Q: How does a nanobody grip a surface that mixes acidic, water-loving side chains on helices with a loop rich in alanine and proline? That is the problem posed by this I78 family peptidase inhibitor from Sphingomonas.

Target sequence: MTRLTPLVATGALLLVGCATLGKPAAPQPVCSADELTDYIGKPATAKLGEDIMQASGAKILQWIQPGQMVTMDFRADRLRVRLGPDNKVASANCG

Starting nanobody: DVQLQASGGGSVQAGGSLRLSCVASQNINSFNFMGWYRQVPGSQRERVALILTHSALYAGSVEGRFTISRDNAKNSIYLQMNNLKPEDSAVYYCRARNSGDYWGQGTQVTVSS

A model of the two together, with the target as the first chain:
Amino acid sequence: MTRLTPLVATGALLLVGCATLGKPAAPQPVCSADELTDYIGKPATAKLGEDIMQASGAKILQWIQPGQMVTMDFRADRLRVRLGPDNKVASANCG
Amino acid sequence: DVQLQASGGGSVQAGGSLRLSCVASQNINSFNFMGWYRQVPGSQRERVALILTHSALYAGSVEGRFTISRDNAKNSIYLQMNNLKPEDSAVYYCRARNSGDYWGQGTQVTVSS
């Protein structure tokens, strides 16, 4: 049973898929890096890991060490946080 | 279904302080994050502060002057704004995000020199 399929097809006039101009809130992507730019340069700690998952909405956190090889797969719910040699956040991207 | 009520804006002289409040219609622990954003006419809305489990995240322009805080019992977050500058003048919006993305109506802050 699809309890969350009140569709655009309901014909509720002026429904759209984005949360703009007083429309119903659109489903959020599982992971978004939009709020993460201020984490660049911060020390990578377990607590930062919990916070950055909250800020991104990710379900999976992957720390990537300098030079570490990673799979080329895509996961919509994963945040990849690349670290510099100083153990600080160098980048954070969903995938 | 989620309602956010922002208040506490007003007019102050430069160097003054204001405290913004945002009350949510549900338990704020249910959100991935809450935060404050601001918008000057003709500009895009910019992040001011987020509150997270272990820390807060601030825009560089407000760090050291603004403090975000949370009161779970009152389903509220706050923004204490100290040493206000004319460039802090904007409409301030409260945001909460989980599977949905919710915004308050905004409260005007005006800082005169």
């Amino acid at each position: 049973m699809t309890r969350l399929t009140p569709l655009v097809a309901t014909g509720a006039l002026l429904l759209v898929g984005c949360a703009t101009l007083g429309k119903p809130a659109a489903p959020q992507p599982v992971c978004s890096a939009d709020e993460l730019t201020d984490y660049i340069g911060k020390p990578a700690t377990a607590k930062l890991g919990e916070d950055i998952m909250q800020a991104s909405g990710a379900k999976i956190l992957q720390w990537i060490q300098p030079g570490q090889m990673v799979t080329m797969d895509f996961r919509a719910d994963r945040l990849r946080v690349r670290l510099g040699p100083d153990n600080k956040v160098a980048s954070a991207n969903c995938g | 279904d989620v309602q956010l009520q922002a208040s506490g804006g007003g007019s102050v002289q430069a160097g003054g302080s204001l405290r913004l409040s945002c009350v949510a219609s549900q338990n704020i622990n249910s959100f991935n994050f809450m935060g404050w954003y601001r918008q000057v006419p003709g500009s895009q809305r910019e992040r001011v502060a987020l509150i997270l489990t272990h820390s807060a995240l601030y825009a560089g322009s407000v760090e050291g002057r603004f403090t975000i805080s949370r009161d779970n019992a009152k389903n509220s977050i706050y923004l204490q704004m100290n040493n206000l500058k004319p460039e802090d003048s904007a409409v301030y919006y409260c945001r909460a995000r989980n599977s949905g993305d919710y915004w308050g109506q905004g409260t005007q802050v005006t800082v005169s020199s």

A: Charged and polar groups need partners to replace the water they lose, while nonpolar patches need a close fit. In the starting model, the binder's framework and CDR2 meet the helices, and CDR3 lies along the loop. All structures and binding effects here are computed estimates that only experiments could confirm. Numbering runs sequentially along each chain, not by an antibody scheme.

Q: Each mutant is made from the best design so far and compared with it. What is the verdict on L52->K with L57->I?

A: Predicted to be highly detrimental. In CDR2, L52 packs against target D51 and A55, and L57 against target D38 and Y39. The mutant has no reliable pose, and either mutation could be responsible.

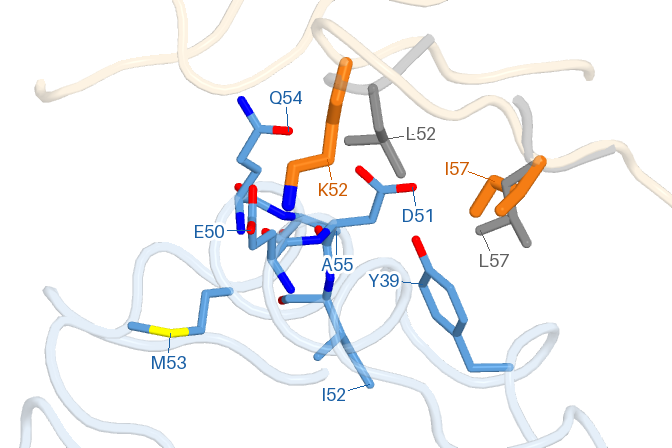
L52->K and L57->I overlaid on the earlier pose near target Y39, D51 and A55, with old side chains gray, new ones orange and target residues blue. These views use one predicted model apiece and draw its polar contacts as dashes; a bond that most other predictions lack is treated as absent in the text.

Q: How do Y58->N and S99->Y together change affinity?

A: They probably leave it about unchanged, and are not kept. CDR2 position 58 loses a faint contact with target D38. In CDR3, Y99 keeps the backbone hydrogen bond to target Q28 and adds packing on V30. Binder H54 loses its contacts with target K47 and E50, so gains and losses may cancel.

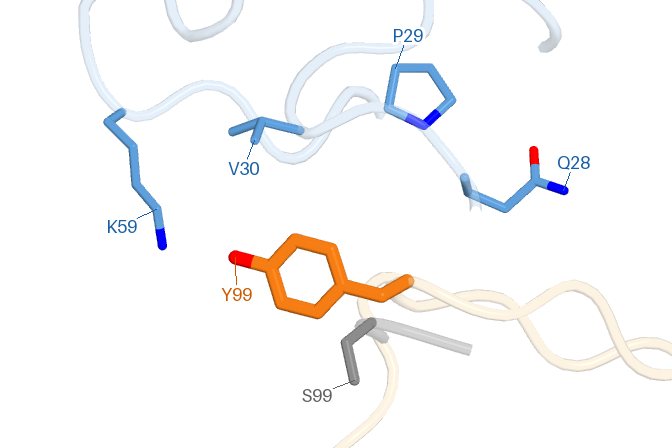
S99->Y beside target Q28, P29 and V30.

Q: Is S55->L with G100->R harmful or helpful to the complex?

A: Harmful, by prediction. CDR2's S55 hydrogen-bonds to target D51 through both backbone and side chain, while CDR3's G100 only grazes the target loop. No dependable pose emerges. Leucine lacks serine's hydroxyl, which may matter, but the arginine could also contribute.

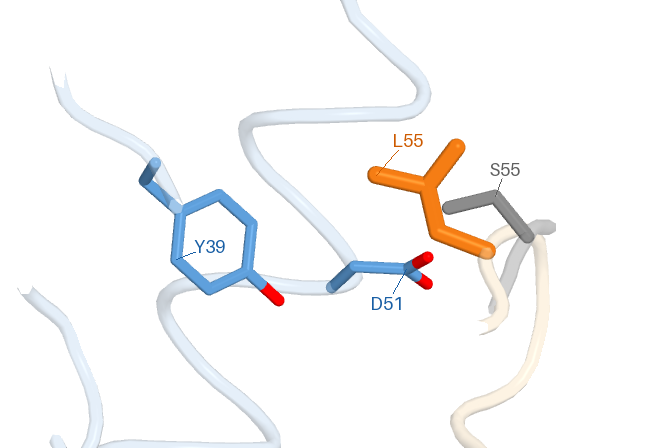
S55->L beside target Y39 and D51.

Q: Verdict on L52->I alone?

A: Strongly detrimental in the prediction. Leucine's packing on target D51 and A55 gives way to an uncertain pose. Isoleucine is equally greasy but branches closer to the backbone, which suggests that shape matters here.

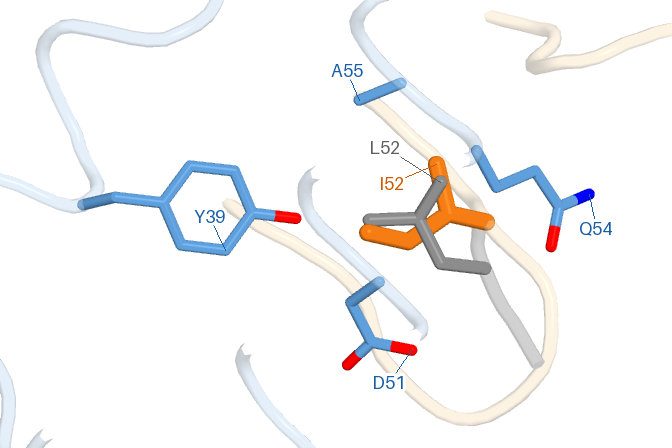
L52->I among target Y39, D51, Q54 and A55.

Q: How does S55->P change affinity?

A: It probably lowers it sharply, and the model finds no convincing pose. Proline has neither a hydroxyl nor a backbone NH, so it cannot reproduce serine's hydrogen bonds to target D51. It may also distort CDR2.

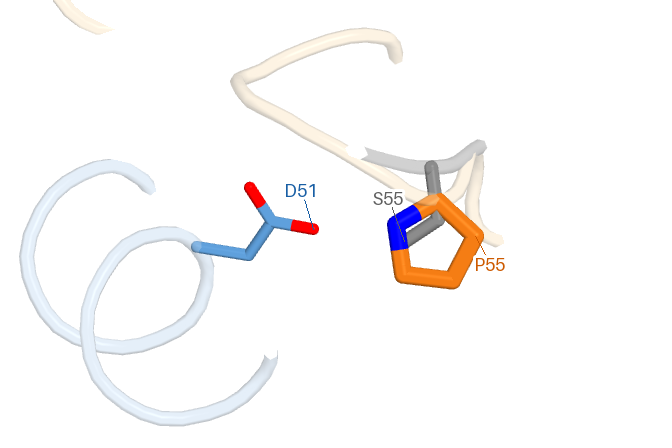
S55->P overlaid on the earlier pose beside target D51.

Q: Is R97->D harmful or helpful?

A: It is expected to be very harmful. R97, in CDR3, lies against target Q28 and hydrogen-bonds to it, whereas the mutant has no trustworthy pose. Aspartate probably lacks both the reach and the hydrogen-bond donors.

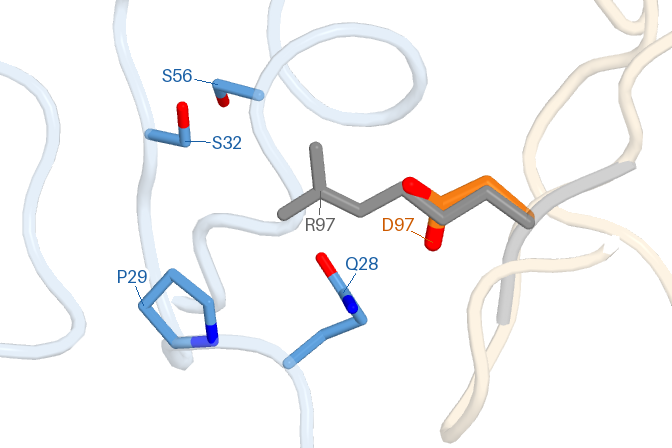
R97->D overlaid on the earlier pose near target Q28, P29 and S32.

Q: Verdict on L52->R?

A: Predicted to be severely detrimental, again without a settled pose. Target D51 might seem to invite a positive charge, but leucine packs on it and on A55. Taken with the isoleucine result, this suggests a snug site that suits leucine's outline.

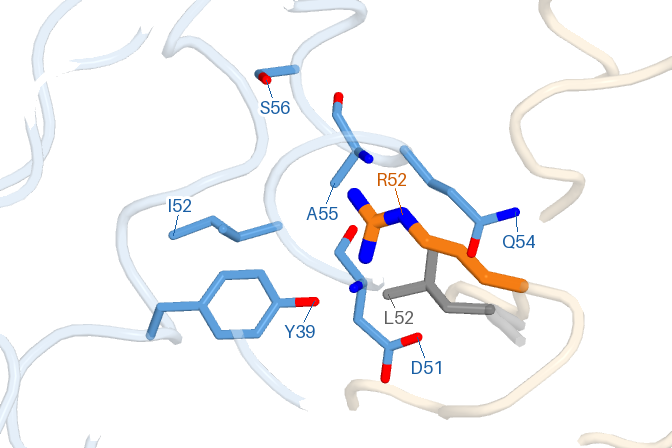
L52->R overlaid on the earlier pose near target D51, Q54 and A55.

Q: How does N32->L change affinity?

A: It probably raises it, and this becomes the best design so far. Both side chains at this CDR1 position only brush target Q54 and G57, and binder R97 and S99 each lose a contact with target Q28. The contacts do not explain the gain.

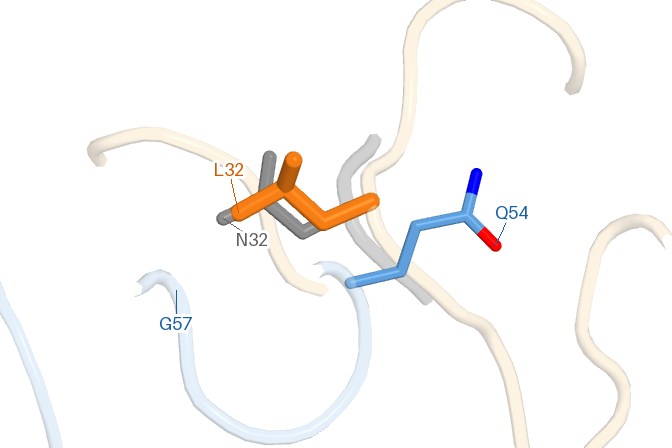
N32->L beside target Q54 and G57.

Q: With L32 in place, is L57->H with A59->R harmful or helpful?

A: Very harmful, the prediction says. H57 gains hydrogen bonds to target Y39 and D51 but stops packing on D38. Nearby in CDR2, A59 skims target D38, while R59 finds no lasting partner. Framework R47 also loses its hydrogen bond to target T37. The new polar contacts may not repay the cost of shedding water, though neither mutation is isolated.

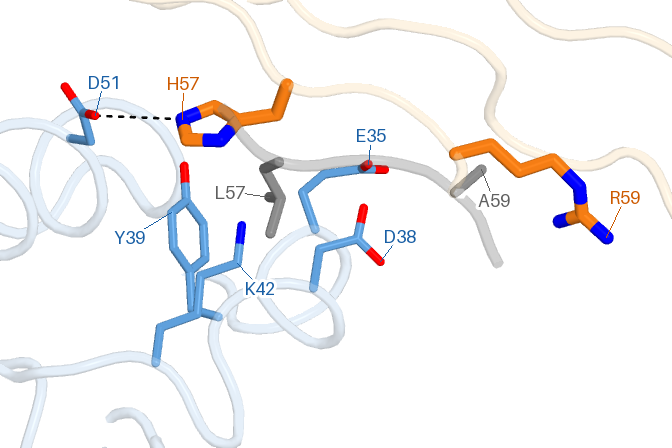
L57->H and A59->R near target D38, Y39 and D51.

Q: Verdict on S99->N with D101->S?

A: Predicted to be beneficial, and both are carried forward. Position 99 shifts its light touch from target P29 to Q28. S101 packs on Q28, where D101 had no stable contact. Binder R97 now rests on Q28 and hydrogen-bonds to the target's P29 backbone, and binder Y102 packs on target A25. CDR3 seems better seated, though the credit belongs to the pair.

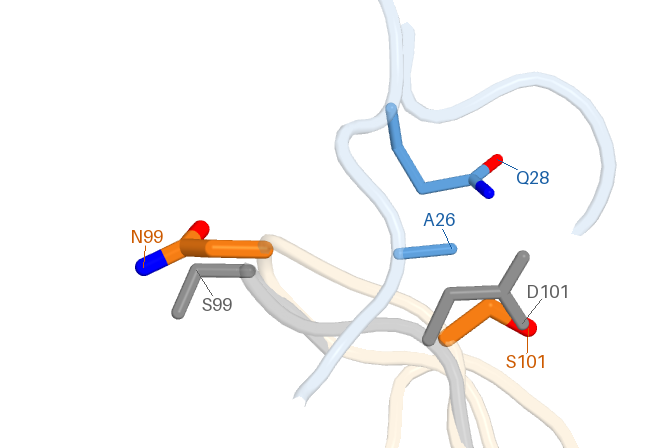
S99->N and D101->S beside target A26 and Q28, with the old binder overlaid on the new pose.

Q: How does L50->F change affinity?

A: It probably lowers it greatly. L50, in CDR2, hardly reaches target E35 and A55, while phenylalanine packs on both. More contact need not be favorable: the ring may crowd E35, which has polar partners in binder Y37, R47 and R95.

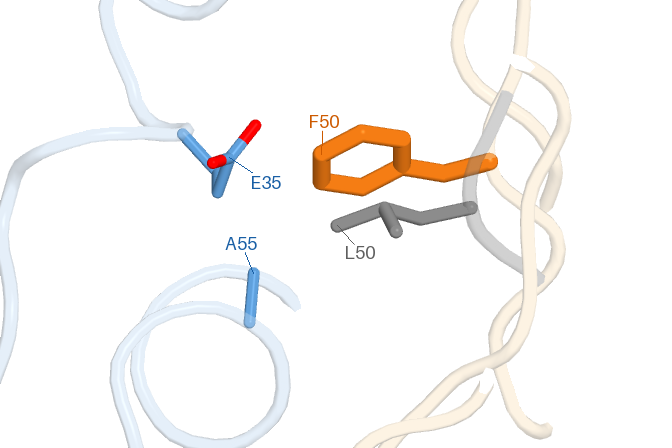
L50->F between target E35 and A55.

Q: Is L57->Y with R97->K harmful or helpful?

A: Very harmful in the model. Y57 retains packing on target D38 and Y39 and adds a hydrogen bond to D51. K97 loses arginine's hold on target Q28 and P29, merely grazing D34. The binder shifts, and its R47 loses contacts with target D34, E35 and T37. Either mutation could drive that.

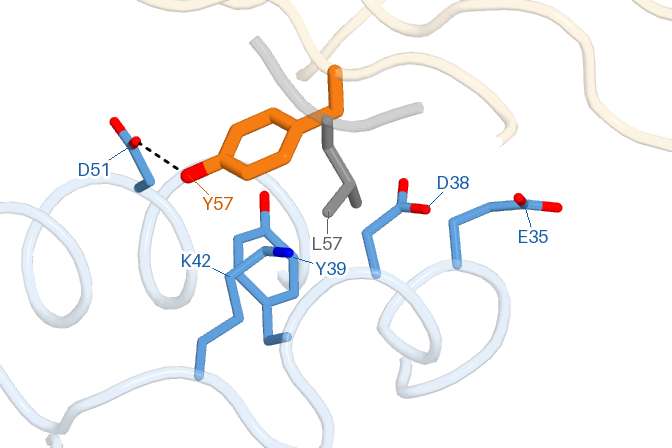
L57->Y near target D38, Y39 and D51.

Q: Verdict on G100->Y?

A: Beneficial, by prediction, making this the best design so far. Glycine scarcely touches the target loop, whereas tyrosine packs on its A25, A26 and P27. A broad ring plausibly suits these nonpolar side chains, covering surface that glycine leaves open.

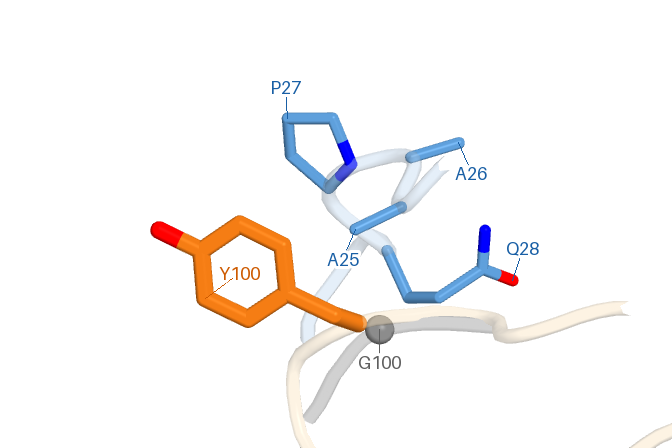
G100->Y beside target A25, A26, P27 and Q28.

Q: How does R97->K alone change affinity?

A: It probably lowers it. Arginine packs on target Q28 and hydrogen-bonds to the P29 backbone, but lysine makes no persistent contact. Binder T53 and H54 lose some helix contacts too. Since lysine keeps the charge, arginine's reach and flat, hydrogen-bonding tip seem to be what count.

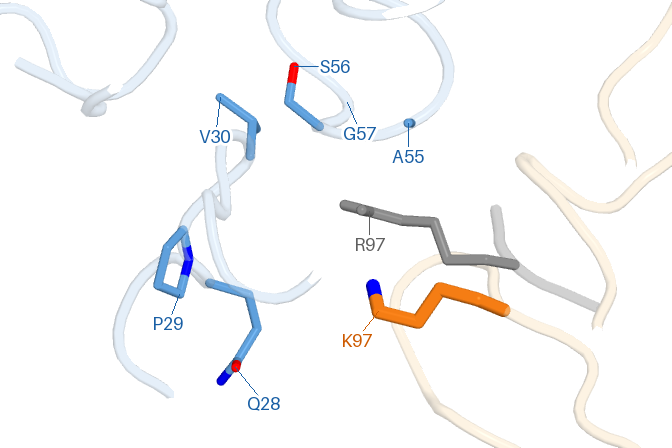
R97->K near target Q28, P29 and V30.

Q: Is L32->R harmful or helpful?

A: Predicted to be harmful. Where leucine only brushes target Q54 and G57, arginine packs on both and makes a backbone hydrogen bond to Q54. But the pose moves, and binder H54 loses its packing on target K47 and its bond to E50. The local gain may come at the expense of the overall fit.

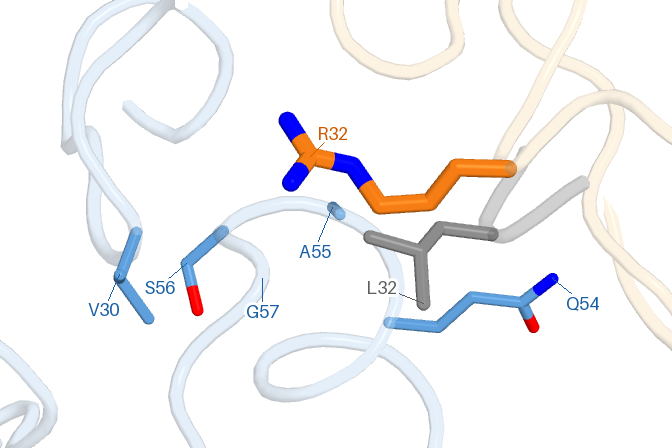
L32->R near target Q54, A55 and G57.

Q: Verdict on L32->V with T53->I?

A: Strongly detrimental, as modelled. V32 gains packing and a backbone hydrogen bond with target Q54. In CDR2, I53 keeps its backbone bonds to target D51 and Q54 and packs on E50, but loses threonine's side-chain bond to Q54. That missing hydroxyl is a plausible cause, though valine may share the blame.

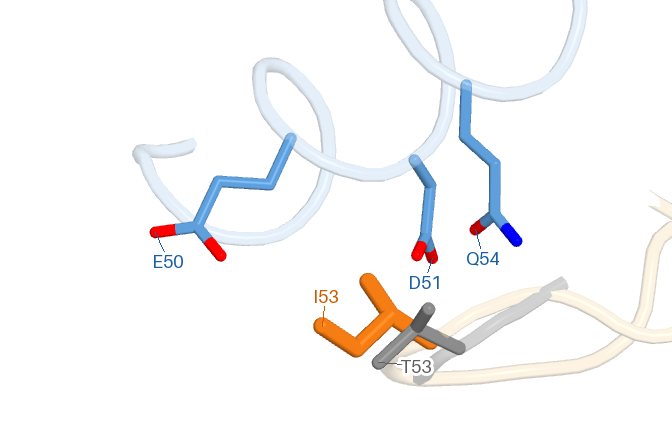
T53->I beside target E50, D51 and Q54.

Q: Which design is best overall?

A: The one carrying N32->L, S99->N, G100->Y and D101->S. It is predicted to bind far better than the start, with a confidently modelled interface.

Final nanobody: DVQLQASGGGSVQAGGSLRLSCVASQNINSFLFMGWYRQVPGSQRERVALILTHSALYAGSVEGRFTISRDNAKNSIYLQMNNLKPEDSAVYYCRARNNYSYWGQGTQVTVSS

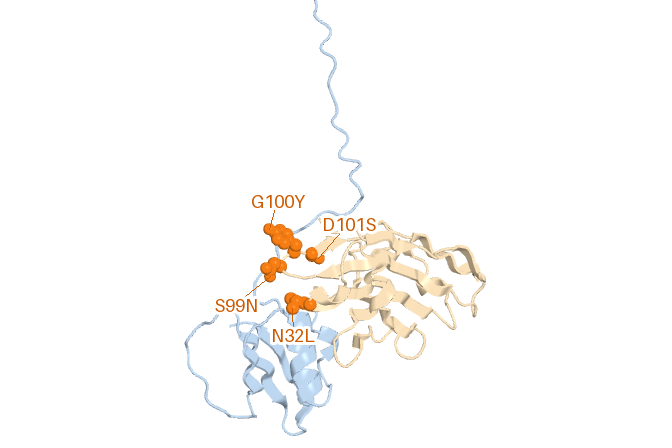
The final complex, with the target pale blue, the binder pale orange and the side chains that differ from the start as orange spheres.

Q: What does this target want from a binder?

A: The predictions favor keeping the contacts with the helices. Binder R47 and R95 form salt bridges with target E35, which also takes a hydrogen bond from binder Y37, and R47 reaches target D38 as well. In CDR2, T53, H54 and S55 supply hydrogen bonds around target E50, D51 and Q54, flanked by nonpolar packing from L52 and L57.

Along the target loop, the predictions favor arginine at binder position 97, tyrosine at 100, and N99 together with S101. Leucine is preferred at CDR1 position 32, for reasons the contacts leave unclear.

They disfavor isoleucine or arginine at 52, proline at 55, phenylalanine at 50, arginine at 32, and aspartate or lysine at 97. Replacements at 53 and 57 fare poorly too, but appear only in pairs. Added contact is favored on the loop's alanine and proline patch, while around the helices it tends to accompany weaker predicted binding.